Changes to a minibinder against the FAD assembly factor SdhE

The starting design is a helical minibinder of 73 residues that sets its first two helices against SdhE from Pseudomonadota.

Target sequence: MRNLKKLEKRLLGMHKDDPAKLVLIRLVKSLCLKEDFNLSEIYELSYDDFELALDIMKDWRLDCYSKTRERILEIVTT

Starting design: MSQQERDLRFLRRLGSDYFAKIRNSGPEISERAAAEFEAILEFIVERVSDPRTREFARSLLETVRKWRARQAS

Predicted starting complex, target first:
């Protein structure tokens, strides 16, 4: 719950060309659309974004975030 | 350095950090760290297509699962 809402807020606050935003978008696509993900990309993130990425991976199976997941998918697919 | 080598190096470092936390912490923190690492490794096994990276992640996953099983008994 908290981690996907944090991700949504972070993505909405990031500039569209920010390299860190693109990494987080690819992570969401791996989670939701089963796209391949280059694991080392998260190592290039700032500490806070790196921690967020790991938190998202930890919770990737939680069905309770489905509405938030739908909103994030709309953000990353446009 | 190849993308496969970068992924393997990352996973080796992540594993070293998590296993150090598991070994050096009190039981509550160690179990939480092990559960966190197990979930991350399951993501890697399911979503990363590189065969070498997946096999290494499976090896680490087996190790973490064995540790957790011993703590639960």
């Amino acid at each position: 719950m908290r981690n996907l809402k944090k991700l949504e807020k972070r993505l909405l606050g990031m500039h569209k060309d920010d390299p860190a935003k693109l990494v987080l978008i690819r992570l969401v696509k791996s989670l939701c659309l089963k796209e391949d993900f280059n694991l080392s990309e998260i190592y290039e993130l700032s500490y806070d974004d790196f921690e967020l990425a790991l938190d998202i991976m930890k919770d990737w199976r939680l069905d309770c975030y489905s509405k938030t997941r739908e909103r994030i998918l709309e953000i990353v697919t446009t | 350095m190849s993308q496969q080598e970068r992924d393997l190096r990352f996973l080796r470092r992540l594993g070293s950090d998590y296993f150090a936390k598991i070994r050096n912490s009190g039981p509550e923190i160690s179990e939480r760290a092990a559960a966190e690492f197990e979930a991350i490794l399951e993501f890697i096994v399911e979503r990363v297509s590189d065969p070498r990276t997946r096999e290494f992640a499976r090896s680490l996953l087996e190790t973490v699962r064995k540790w957790r099983a011993r703590q639960a008994s």

On the binder's first helix, Phe10 rests among the target's Leu39, Ile42, Tyr43 and Phe50, and Asp7 hydrogen-bonds to target Ser40. From the second helix, Ile40 and Phe43 cover a greasy surface around target Met57, Glu36 pairs with target Lys58, and Arg47 reaches target Ser30 and Lys34.

All structures and binding changes here are computed, with nothing measured in the lab. Each mutant is built on and compared with the template, the best design so far. Residues belong to the binder unless marked as the target's.

1. With lysine in place of Arg6, predicted binding is essentially unchanged. Both positively charged side chains only graze target Ser40 from the first helix, and the template keeps arginine.

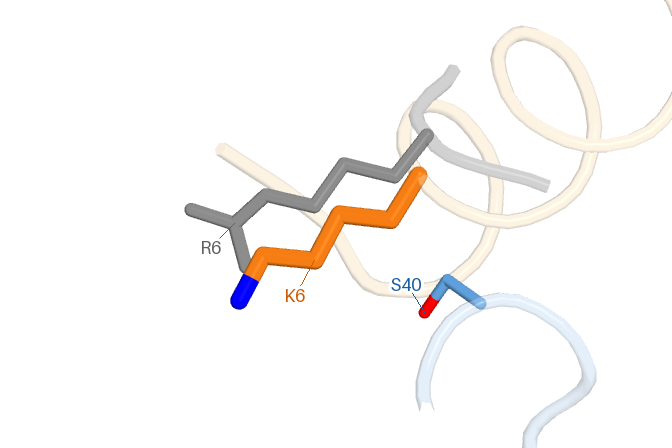
Lysine in place of Arg6 near target Ser40, with the old side chain gray, the new one orange and target residues blue. In every panel, a dashed line is a polar contact in that particular model; the text goes by what most predictions agree on, which may be fewer bonds.

2. Serine in place of Asp7, with arginine in place of Asp17, comes out ahead in the prediction. Ser7 keeps the hydrogen bond to the backbone of target Ser40, drops the other bond to that residue and meets target Leu39. Asp17 had no steady partner, whereas Arg17 forms a salt bridge with target Glu51. Either change could be responsible, and both enter the template.

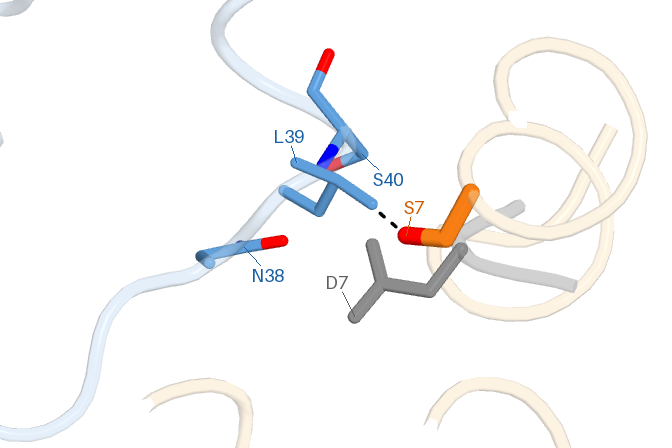
Serine in place of Asp7, with target Asn38, Leu39 and Ser40.

3. Histidine in place of Arg47 is predicted to bind worse. It preserves the hydrogen bonds to the backbone of target Ser30 and Phe37, and adds another to Ser30. The shorter side chain no longer lies against target Lys34, which may be the cost.

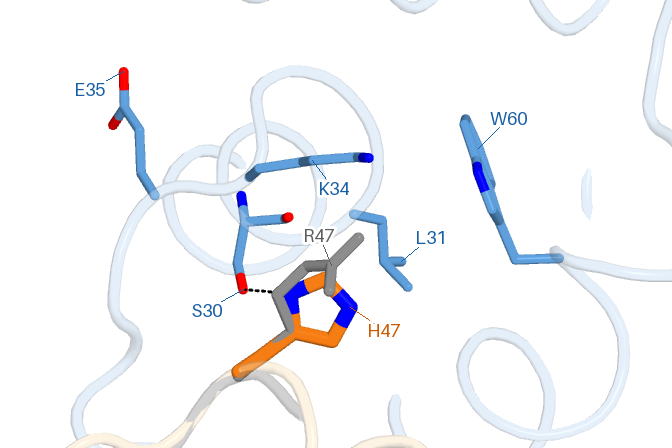
Histidine in place of Arg47, with target Ser30 and Lys34.

4. Aspartate in place of Glu42 leaves predicted binding about level. The shorter acid still forms the salt bridge from the second helix to target Arg61, so length seems to matter little. Glu42 stays.

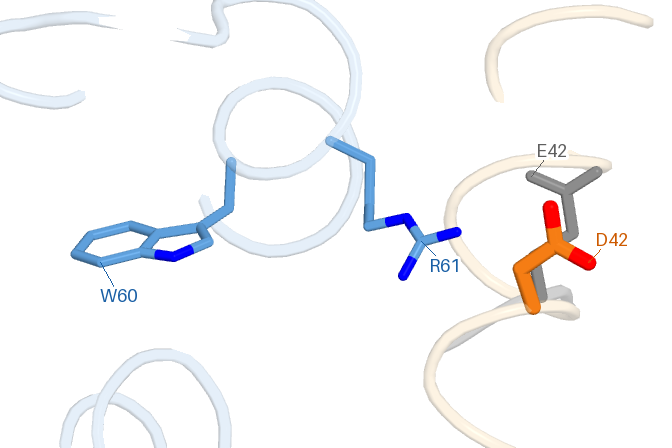
Aspartate in place of Glu42, with target Trp60 and Arg61.

5. Lysine in place of Arg47 is expected to give a weaker binder. The charge and backbone hydrogen bonds survive, but contact with target Lys34 again goes, and Phe43 leaves target Ser30. Positive charge alone apparently cannot stand in for arginine's long reach and flat tip.

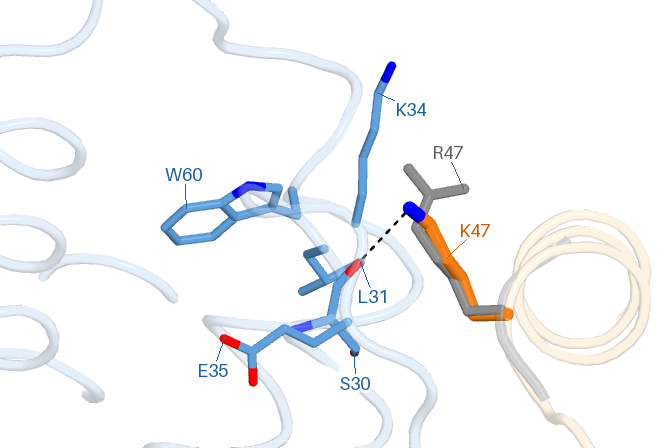
Lysine in place of Arg47, with target Ser30 and Lys34.

6. Leucine in place of Arg6, combined with histidine in place of Arg47, comes out behind in the prediction. Leu6 touches target Ser40 as arginine did, while His47 again misses target Lys34. Histidine was unfavorable alone, so leucine need not be at fault.

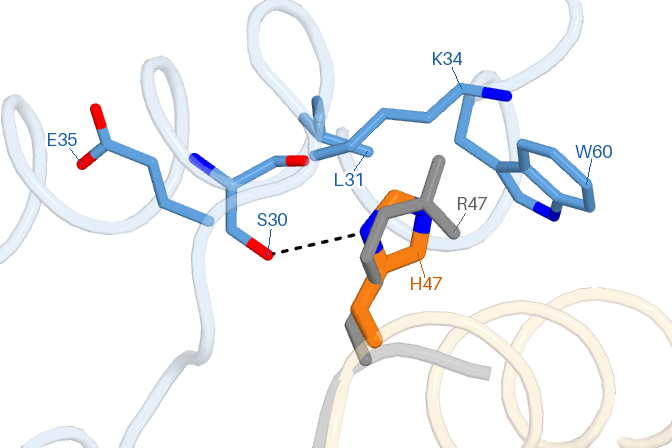
Histidine in place of Arg47, with target Ser30, Lys34 and Trp60.

7. With threonine in place of Gln3, predicted binding hardly moves. Near the start of the first helix, glutamine's hydrogen bond to target Asn38 gives way to faint contact with target Asn38 and Ser40. That bond seems dispensable, though the template retains Gln3.

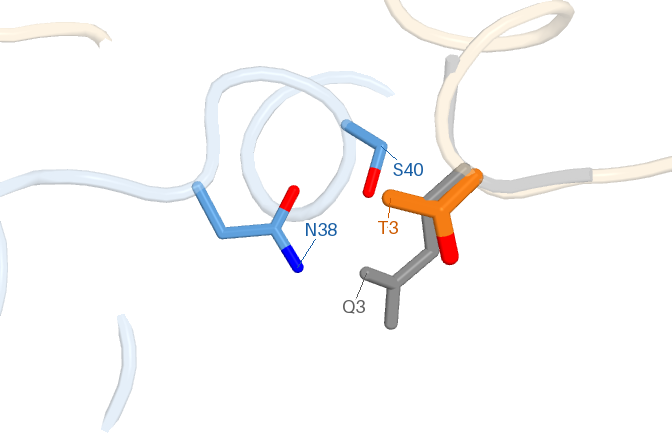
Threonine in place of Gln3, with target Asn38 and Ser40.

8. Glycine in place of Arg17 and tyrosine in place of Arg47 together reduce predicted binding. The complex is too uncertain for new contacts to be read. The changes remove the arginines that met target Glu51 and Lys34, and glycine tends to loosen a helix, but their effects cannot be separated.

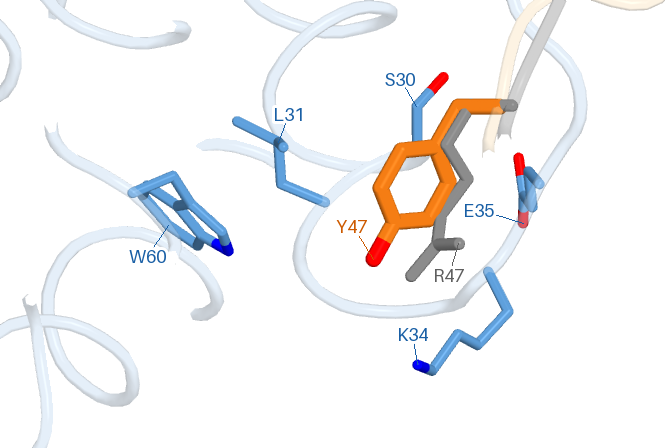
Tyrosine in place of Arg47, with target Ser30, Lys34 and Trp60.

9. For serine in place of Arg17 with isoleucine in place of Phe43, predicted binding is about unchanged. The salt bridge to target Glu51 disappears. Ile43 holds target Leu31 and Met57 and meets Arg61, but gives up the target's Leu27, Ser30, Phe37 and Trp60. Neither the bridge nor the ring looks essential, although new contacts elsewhere, such as Leu11 with target Leu39, may compensate. Neither change is kept.

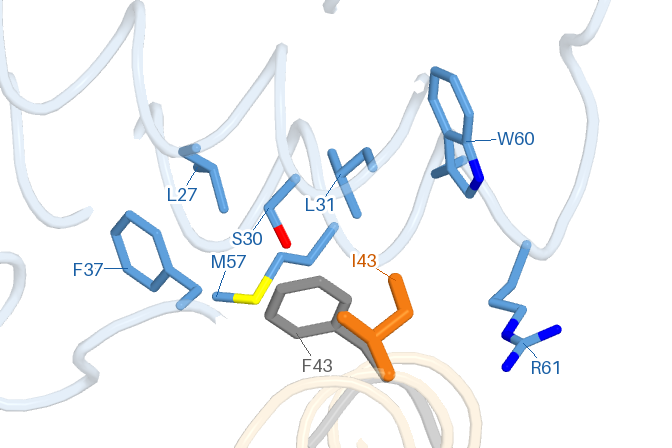
Isoleucine in place of Phe43, with target Leu27, Leu31, Phe37 and Met57.

10. The mutant with phenylalanine in place of Val48, in the loop after the second helix, is predicted to bind worse. The ring adds target Phe37 to valine's contact with target Leu39, but Phe43 loses target Ser30 and Phe37. The extra bulk may displace that neighbor.

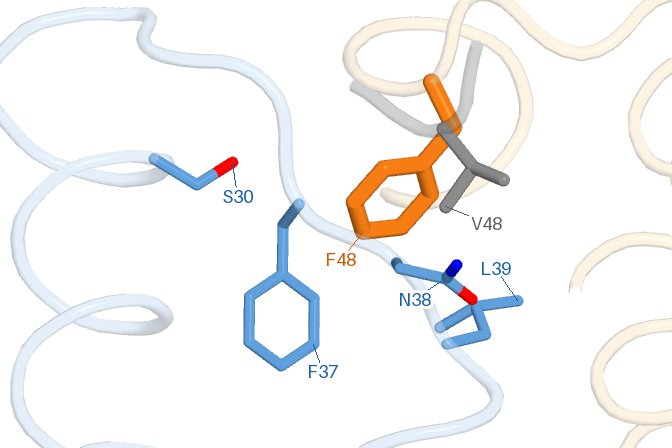
Phenylalanine in place of Val48, with target Phe37 and Leu39.

11. Predicted binding is reduced by tyrosine in place of Phe10. Tyrosine hydrogen-bonds to the backbone of target Tyr43 and stays beside target Phe50, but leaves target Leu39 and Ile42. The polar bond probably fails to repay the lost hydrophobic contact.

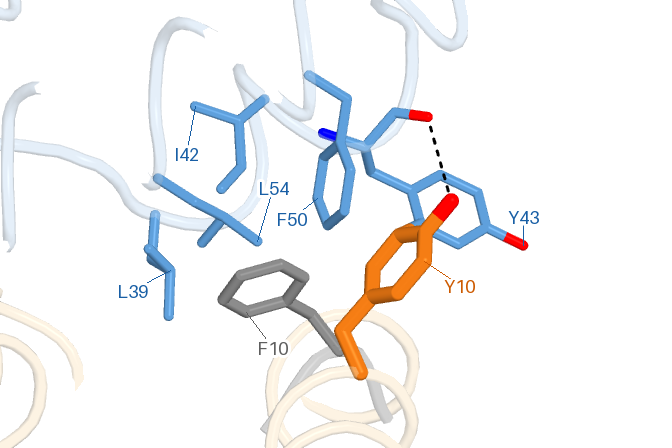
Tyrosine in place of Phe10, with target Leu39, Ile42, Tyr43 and Phe50.

12. Lysine in place of Arg6, now on the template carrying Ser7 and Arg17, improves predicted binding. Arginine met only target Ser40, whereas lysine also lies along target Tyr43 and forms a salt bridge with target Glu44. These contacts were absent in the first mutant, so the benefit seems to depend on the surrounding residues. Lys6 joins the template.

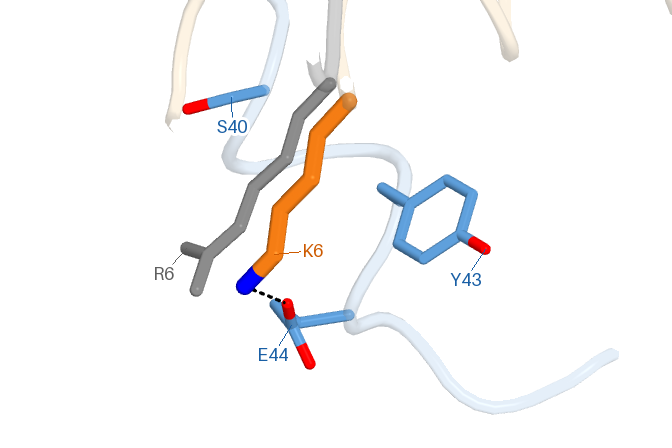
Lysine in place of Arg6, with target Ser40, Tyr43 and Glu44.

13. Tyrosine in place of Glu36, with methionine in place of Thr53, comes out far behind in the prediction. No reliable arrangement of the complex emerges. Losing Glu36's salt bridge to target Lys58 is a plausible cause, since Thr53, on the third helix, only brushed target Leu39. An effect of the bulkier methionine cannot be excluded.

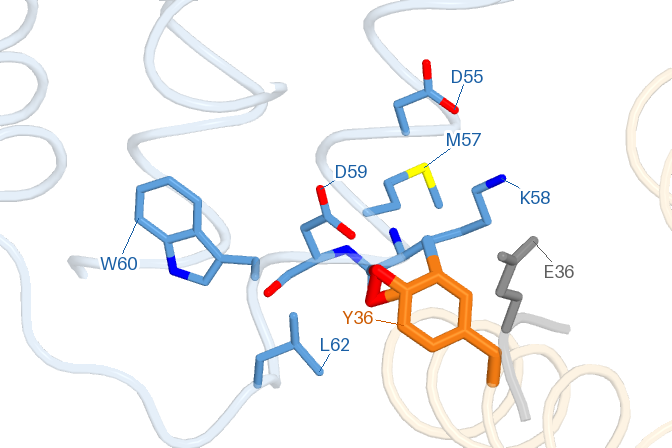
Tyrosine in place of Glu36, with target Asp55, Lys58 and Asp59.

14. Isoleucine in place of Phe10 is expected to make a much stronger binder. It keeps the target's Leu39, Ile42 and Phe50 and exchanges target Leu54 for Tyr43. Meanwhile, Met1 gains target Tyr43 and Ile40 takes up target Leu54. A compact, branched side chain may let the helices settle better against this hydrophobic patch. The template takes Ile10.

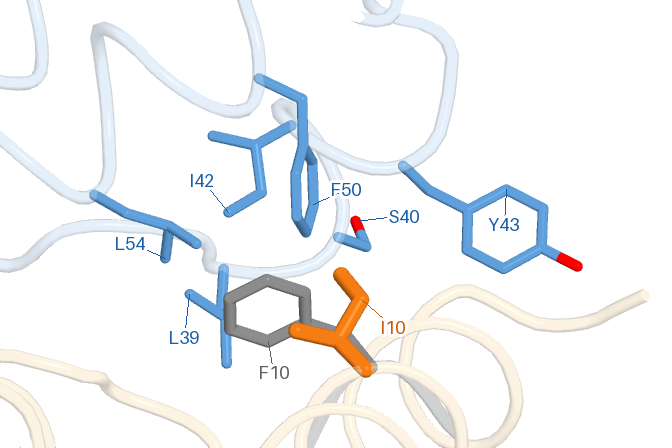
Isoleucine in place of Phe10, with target Leu39, Ile42, Tyr43 and Phe50.

15. Glycine in place of Ala39 leaves predicted binding much the same. Alanine's methyl group rests against target Lys58, while glycine just skims target Met57, Lys58 and Trp60. This small second-helix contact seems to contribute little, and Ala39 remains.

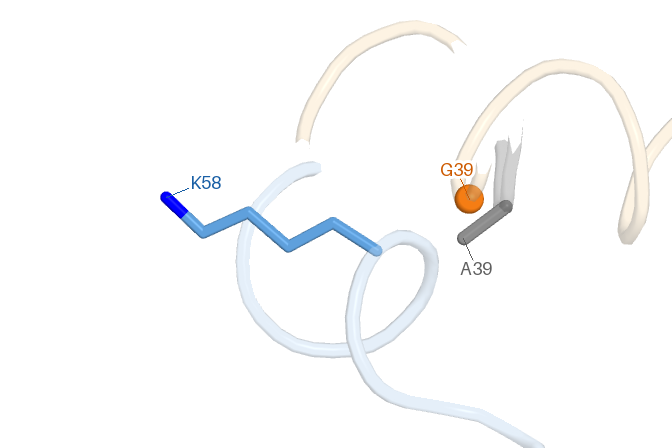
Glycine in place of Ala39, with target Lys58.

16. Arginine in place of Ala35, together with glycine in place of Ala39, also comes out about even in the prediction. Neither residue at position 35 finds a lasting partner, and Gly39 behaves as before. Ile10 loses target Phe50 without evident cost. The template is unaltered.

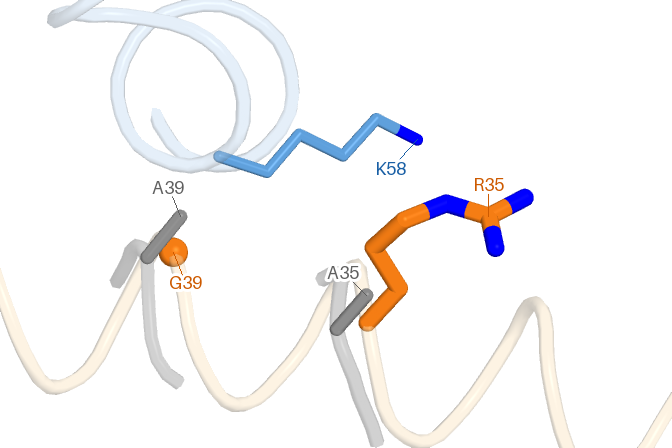
Arginine in place of Ala35 and glycine in place of Ala39, with target Lys58.

17. With proline in place of Ser49, predicted binding is roughly unchanged. This loop position still touches target Asp36, but proline has no amide hydrogen, and the backbone hydrogen bond to target Phe37 is lost. The bond appears expendable, but Ser49 stays.

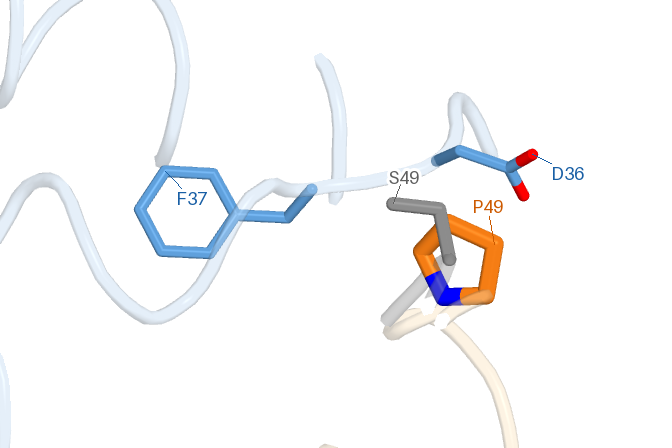
Proline in place of Ser49, with target Asp36 and Phe37.

18. Valine in place of Phe43 is predicted to bind about as well as the template. It keeps target Met57 and meets Arg61, while losing the target's Leu27, Ser30, Leu31 and Phe37. Neighbors adjust, with Arg47 switching its hydrogen bond from the backbone of target Ser30 to that of Lys34, which may offset the smaller footprint. Phe43 is retained.

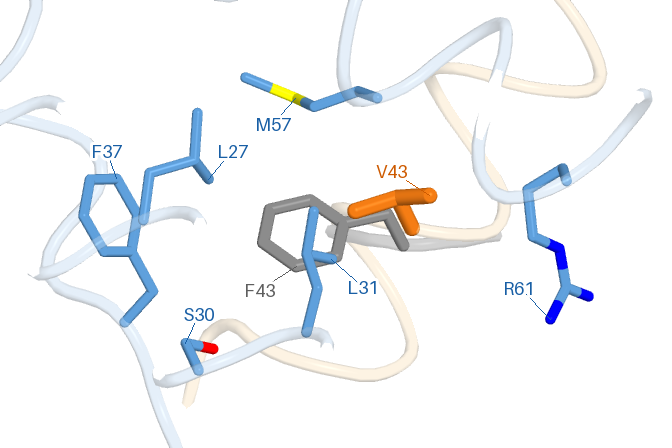
Valine in place of Phe43, with target Leu31, Phe37, Met57 and Arg61.

19. Leucine in place of Ile10, with arginine in place of Glu46, is expected to give a weaker binder. Leucine touches the same target residues as isoleucine, though Met1 loses target Tyr43. Arg46 lies against target Trp60 and forfeits the salt bridge to target Arg61. The charge reversal, leucine's different shape, or both could be responsible.

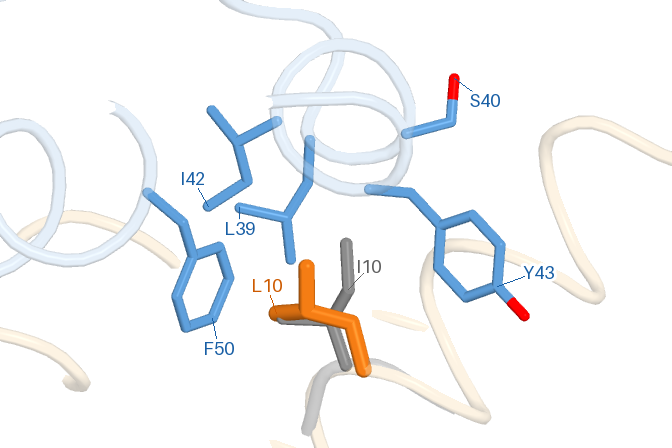
Leucine in place of Ile10, with target Leu39, Ile42, Tyr43 and Phe50.

The best design overall is mutant 14, which carries Lys6, Ser7, Ile10 and Arg17. It is predicted to bind far better than the starting design, with a confidently modelled interface.

Final design: MSQQEKSLRILRRLGSRYFAKIRNSGPEISERAAAEFEAILEFIVERVSDPRTREFARSLLETVRKWRARQAS

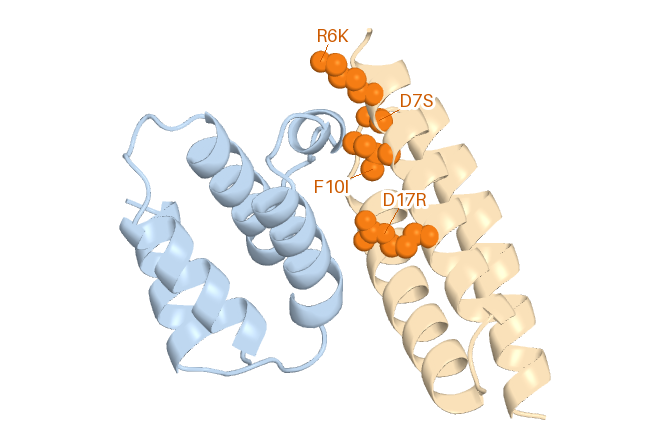
The final complex, with the target pale blue, the binder pale orange and the side chains that differ from the start as orange spheres.

Against SdhE, the predictions favor isoleucine over an aromatic ring at position 10, facing the target's Leu39, Ile42, Tyr43 and Phe50. They favor arginine at 47, beside target Ser30 and Lys34, and lysine at 6 where it can reach target Glu44. Ser7 and Arg17 are favored as a pair. The hydrophobic surface around target Met57 is covered by Ile40 and position 43, where smaller nonpolar residues are tolerated.

Acids at 36 and 46, opposite target Lys58 and Arg61, look worth keeping, although each was replaced only alongside another change. Positions 3, 35, 39, 42 and 49 accept the changes tried. The predictions argue against tyrosine at 10, histidine or lysine at 47, and a bulky ring at 48.